The surface covered by this 63-residue minibinder lay along the helices of a bacterial four-helix bundle protein and the loops adjoining them. It offered a hydrophobic patch of isoleucine and leucine side chains, bordered by charged and polar groups. The structures described here, like every gain, loss or lack of change in binding, came from calculation rather than experiment.

Target sequence: MENSESRKPEENKSWKNITPAHEKLWIWQKANQLQLKIFEICKTLPRTELYNLRSQIERSSKSVKDNIAEANESYYFDDKRKGLFIARKEAAETQSHIREMEHKNYILAALSQNMIDEYEEIKRGINGLIRVVSEKKETSQRKGRKKHLRSDI

Starting binder: MSDDEREARELARELLEKYGGSRNPRIRAAARELDRVASDPDASAQEIRAAIANLKVVLVEEQ

Computed backbone of the complex, before any changes:
Amino acid sequence: MENSESRKPEENKSWKNITPAHEKLWIWQKANQLQLKIFEICKTLPRTELYNLRSQIERSSKSVKDNIAEANESYYFDDKRKGLFIARKEAAETQSHIREMEHKNYILAALSQNMIDEYEEIKRGINGLIRVVSEKKETSQRKGRKKHLRSDI
Amino acid sequence: MSDDEREARELARELLEKYGGSRNPRIRAAARELDRVASDPDASAQEIRAAIANLKVVLVEEQ
């Protein structure tokens, strides 16, 4: 008699295989891809750069996407803006390091300029988000919801 | 030949073995350019490494 079947639960569970909200942001996706490109390029650098240019650009490129993720998941308006400002600053630092790779002849000018332009696009996207968050804070303060502003960025 | 040049040429050989026959047209084109540069006995280590960097970027973009 087989009135009860001992079957494993279904493989497709809605609480597993979740895409975190920040991974849906195009600025995060672009910063993540750029970080991966930079990490691969850094494997081609001479060993003399290991604790110099390589260390610096790997840190700054990772920081761009990490600060975007942190800002997206922040509850408080001011914390969100702070993270976005940091991400923009780290993008600018990364652009400076990319140009250094070009000037040291580690990468060609075309590749350098493409990556610098991609970080500039990220900076423009970040500026747009800062503007949206600032507008939501102003609206929330007029309605008396200063401490519980949530963002859908 | 310097150690740096030897290392660059060895890495180029490894990548060409893995990606030289790729069915992906962008990857194949980047690999062909690396092959051209690395086959030139007068190419500098920096020229070879720049071609390697380009192939690695294409690999990331095509994943």

The binder presented its third helix to this surface, with Ala53 and Val57 against the target's Ile41 and Arg49 hydrogen-bonded to the backbone of target Thr44. Each edit was made to the binder and compared with the parent, meaning the best design up to that point.

In round 1, Lys56Gln was predicted to be severely damaging. The lysine, on the third helix, had lain against target Glu40 and Thr44 and formed a salt bridge with Glu40. Neutral glutamine could not form that ion pair, but the complex could no longer be modelled reliably, so the cause remained uncertain.

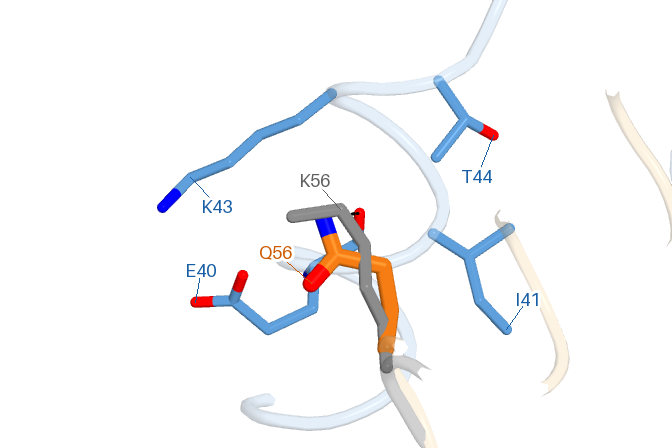
Lys56Gln near target Glu40, Ile41, Lys43 and Thr44, with the old side chain in gray, the new one in orange and target residues in blue. In every panel, a dashed line is a polar contact in that particular model; a bond that most other predictions lack is treated as absent in the text.

Round 2 tried Lys56Leu, and predicted binding was stronger. Leucine kept the packing against target Glu40 while giving up both the salt bridge and the Thr44 contact. A charge was evidently dispensable in this setting. The contacts did not explain the gain, though leucine's preference for helices may have helped. This design became the parent.

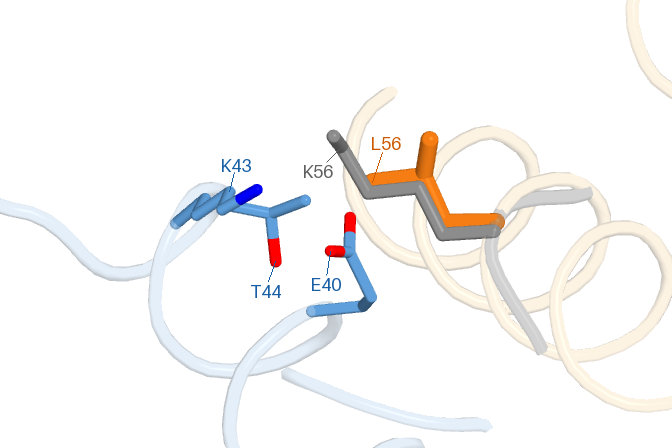
Lys56Leu beside target Glu40, Lys43 and Thr44.

Ala53Leu, in round 3, gave much lower predicted affinity. The alanine's methyl group had rested directly on target Ile41, and with leucine no dependable binding arrangement emerged. Probably the helix sat too close to the target here to admit a larger side chain, even a hydrophobic one.

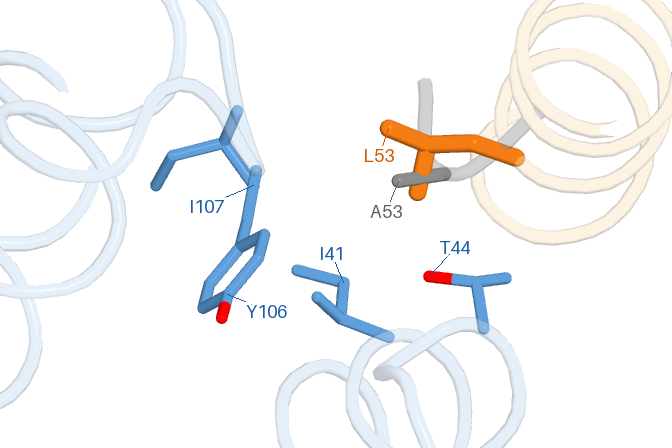
Ala53Leu with target Ile41, Thr44, Tyr106 and Ile107.

With Glu61Gln in round 4, predicted binding was far weaker. Near the end of the third helix, the glutamate had packed against target Lys37 and formed a salt bridge with it. The glutamine variant could not be placed on the target with confidence. Since the two side chains are nearly identical in shape, the lost charge was the likely cause.

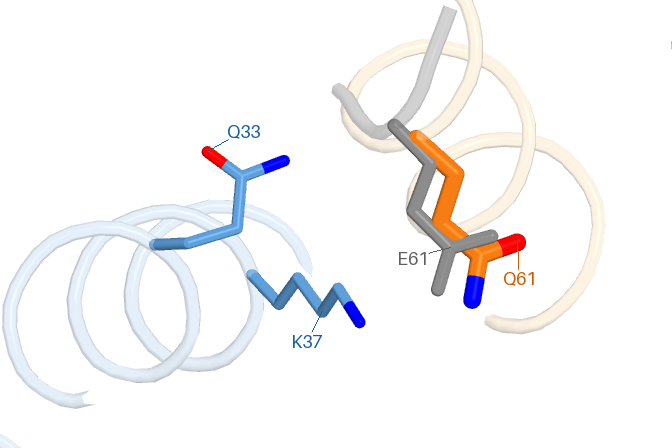
Glu61Gln near target Gln33 and Lys37.

Round 5 introduced Val57Ile, which was predicted to be highly damaging. Valine had nestled among target Lys37, Ile41 and Leu111, whereas isoleucine left the binder's placement uncertain. That a single extra carbon had such an effect suggested a recess that valine already filled.

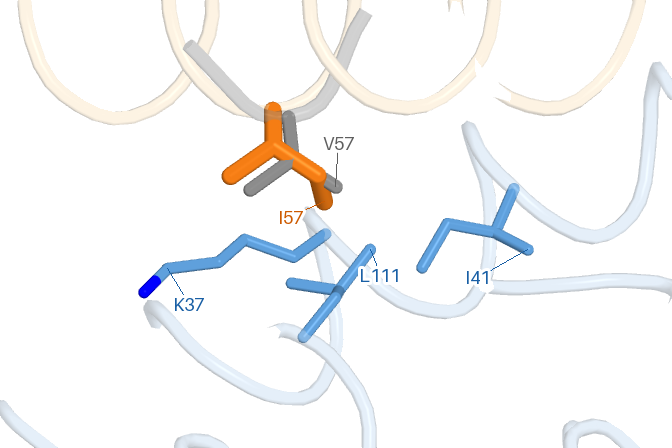
Val57Ile among target Lys37, Ile41 and Leu111.

In round 6, Gln46Glu was predicted to be tolerated. Early in the third helix, the glutamine had leaned on target Asn105, while glutamate only grazed Lys104 and Asn105. The new charge formed no salt bridge with that lysine, consistent with a loose, exposed edge of the interface. The parent kept glutamine.

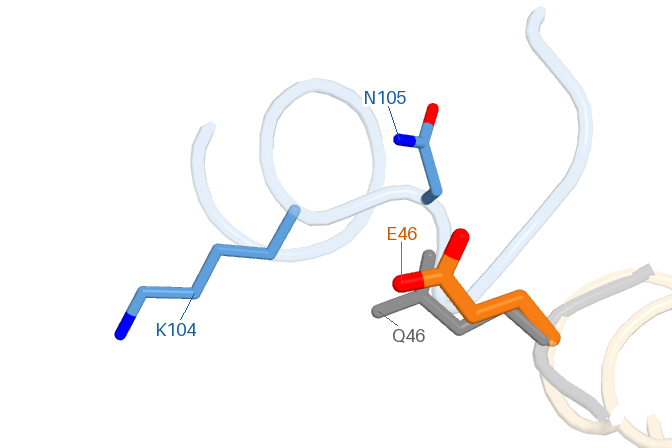
Gln46Glu next to target Lys104 and Asn105.

Predicted affinity was lower for Val60Ile in round 7. Both side chains packed against target Leu36, Lys37 and Glu40, so the contacts alone did not account for the drop. The added bulk reached no new partner and may have crowded the existing ones.

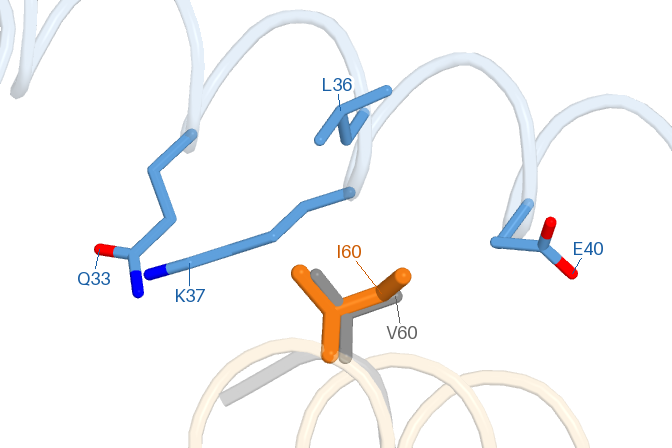
Val60Ile facing target Gln33, Leu36, Lys37 and Glu40.

Ile52Ala, in round 8, was predicted to be advantageous. Isoleucine had pressed against target Thr44 from the third helix, and alanine scarcely reached it. However, binder Leu11 now packed on Thr44, binder Gln46 on target Tyr106, and binder Arg49 on target Pro46. Removing bulk seemed to let the binder settle more fully onto the surface. The new parent carried Ala52 and Leu56.

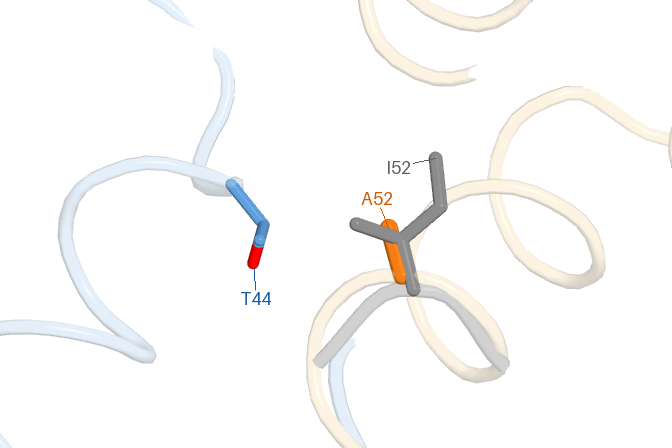
Ile52Ala beside target Thr44.

Round 9 brought Ala50Glu and much weaker predicted binding. Like alanine, the glutamate lay against target Ile107 and Leu108. Binder Glu7 gained contact with target Arg47, while binder Gln46 lost Tyr106. The likeliest problem was a carboxylate held against hydrophobic side chains, where it would shed water without gaining a compensating charge.

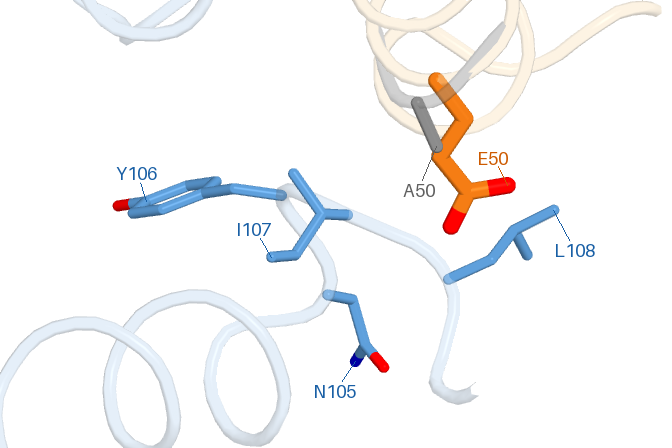
Ala50Glu with target Asn105, Tyr106, Ile107 and Leu108.

In round 10, Leu56Phe sharply lowered predicted affinity. Where leucine had touched only target Glu40, the ring also reached Lys43 and Thr44. Broader contact did not mean a better fit, perhaps because a rigid aromatic group was awkward to accommodate among these polar side chains.

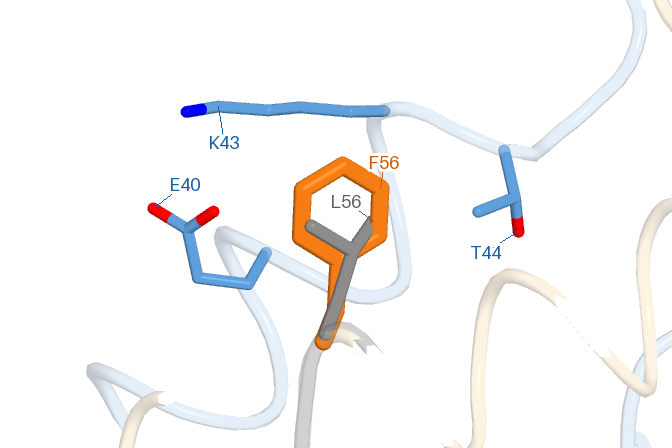
Leu56Phe against target Glu40, Lys43 and Thr44.

Gln46Ile left predicted binding essentially unchanged in round 11. Isoleucine kept glutamine's contact with target Asn105 but not with Tyr106. Binder Ala53 picked up target Thr44, while binder Ala50 slipped off Ile107 and Leu108. With polar, acidic and hydrophobic residues all faring similarly, position 46 appeared permissive, and the parent was retained.

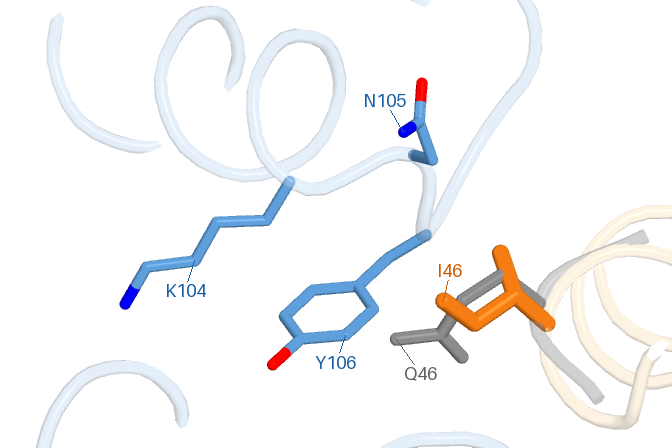
Gln46Ile near target Lys104, Asn105 and Tyr106.

Round 12 tested Leu56Lys, and predicted binding was stronger. Lysine added to leucine's packing on target Glu40 by restoring the salt bridge and the Thr44 contact, and binder Glu7 came to rest against target Arg47. This reversed round 2, but in a different background: leucine had been favored alongside Ile52, and lysine was favored alongside Ala52. The two positions, a helical turn apart, may have been coupled, with the smaller neighbor letting lysine sit better. Lys56 was carried forward with Ala52.

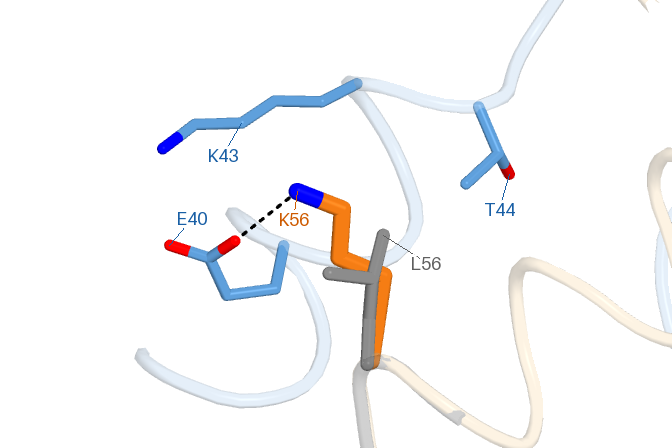
Leu56Lys beside target Glu40, Lys43 and Thr44.

Glu7Met was predicted to be damaging in round 13. From the first helix, the glutamate had both packed against target Arg47 and formed a salt bridge with it. Methionine preserved only the packing, and a new contact between binder Arg49 and target Leu45 apparently did not make up for the lost ion pair.

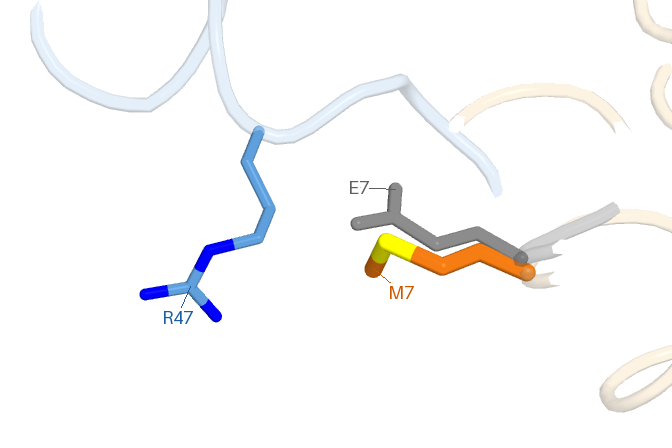
Glu7Met next to target Arg47.

For Glu7Asp, in round 14, predicted affinity stayed about level. The shorter aspartate lost the packing against target Arg47 but kept the salt bridge. Set beside the methionine result, this suggested that charge mattered more than length here. The parent kept glutamate.

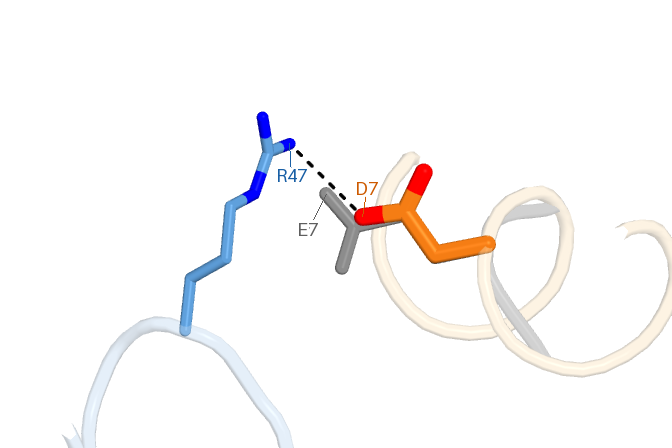
Glu7Asp next to target Arg47.

In round 15, Ala52Glu made predicted binding far weaker. Glutamate packed against target Thr44, which alanine had only brushed. Both larger residues seen here, isoleucine and glutamate, made this contact and fared worse than alanine, pointing to limited room. Partly burying a charge may have added to the cost.

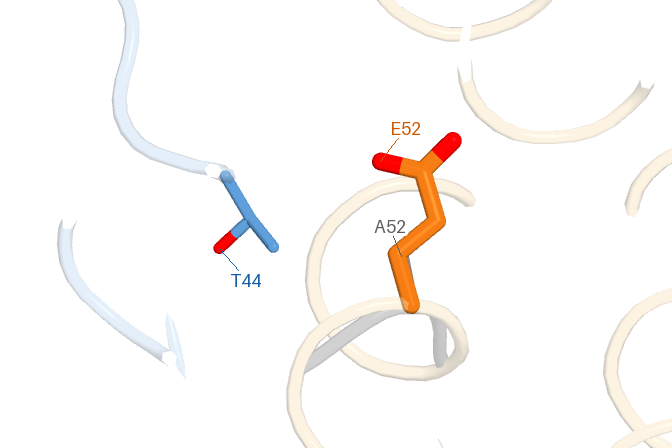
Ala52Glu beside target Thr44.

Asn54Gln, in round 16, was predicted to be tolerated. The asparagine, on the third helix, had no persistent contact with the target, and the longer glutamine just skimmed target Leu111. So slight a touch presumably contributed little, and the edit was not carried forward.

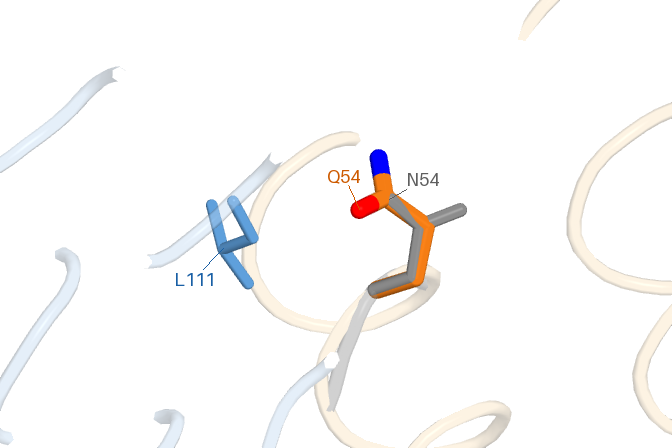
Asn54Gln near target Leu111.

The best design overall was the one from round 12. Because position 56 had returned to lysine, it differed from the start only by Ile52Ala, yet its predicted binding was much stronger and its interface was modelled with confidence.

Final binder: MSDDEREARELARELLEKYGGSRNPRIRAAARELDRVASDPDASAQEIRAAAANLKVVLVEEQ

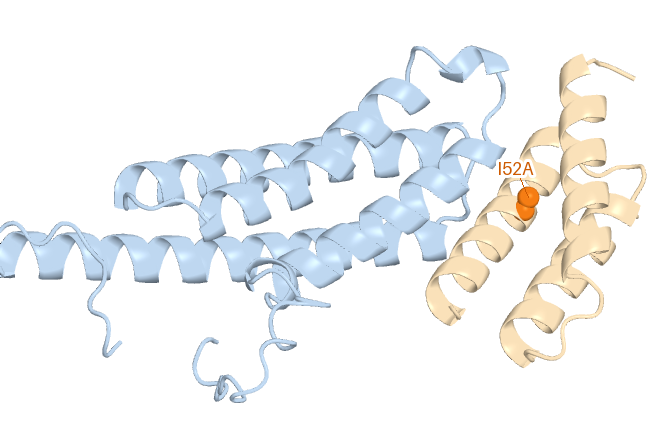
The whole final complex, with the target in pale blue, the binder in pale orange and the side chain that differs from the start as orange spheres.

Taken together, the predictions favored a closely seated third helix bearing small hydrophobic side chains: Ala50 against target Ile107 and Leu108, Ala53 on Ile41, Val57 among Lys37, Ile41 and Leu111, and Val60 against Leu36, Lys37 and Glu40. Alanine was also preferred at binder position 52, where it seemed to leave room for binder Leu11 to reach target Thr44. Binder Arg49 hydrogen-bonded to the backbone of that threonine, although it was never varied.

Around this core, the predictions favored complementary charges: Glu61 for target Lys37, glutamate or aspartate at position 7 for target Arg47, and, with Ala52 present, Lys56 for target Glu40. Binder positions 46 and 54 accepted the replacements tried. The changes to avoid were extra bulk at 52, 53, 57 or 60, glutamate at 50 or 52, glutamine or phenylalanine at 56, and loss of the negative charge at 7 or 61.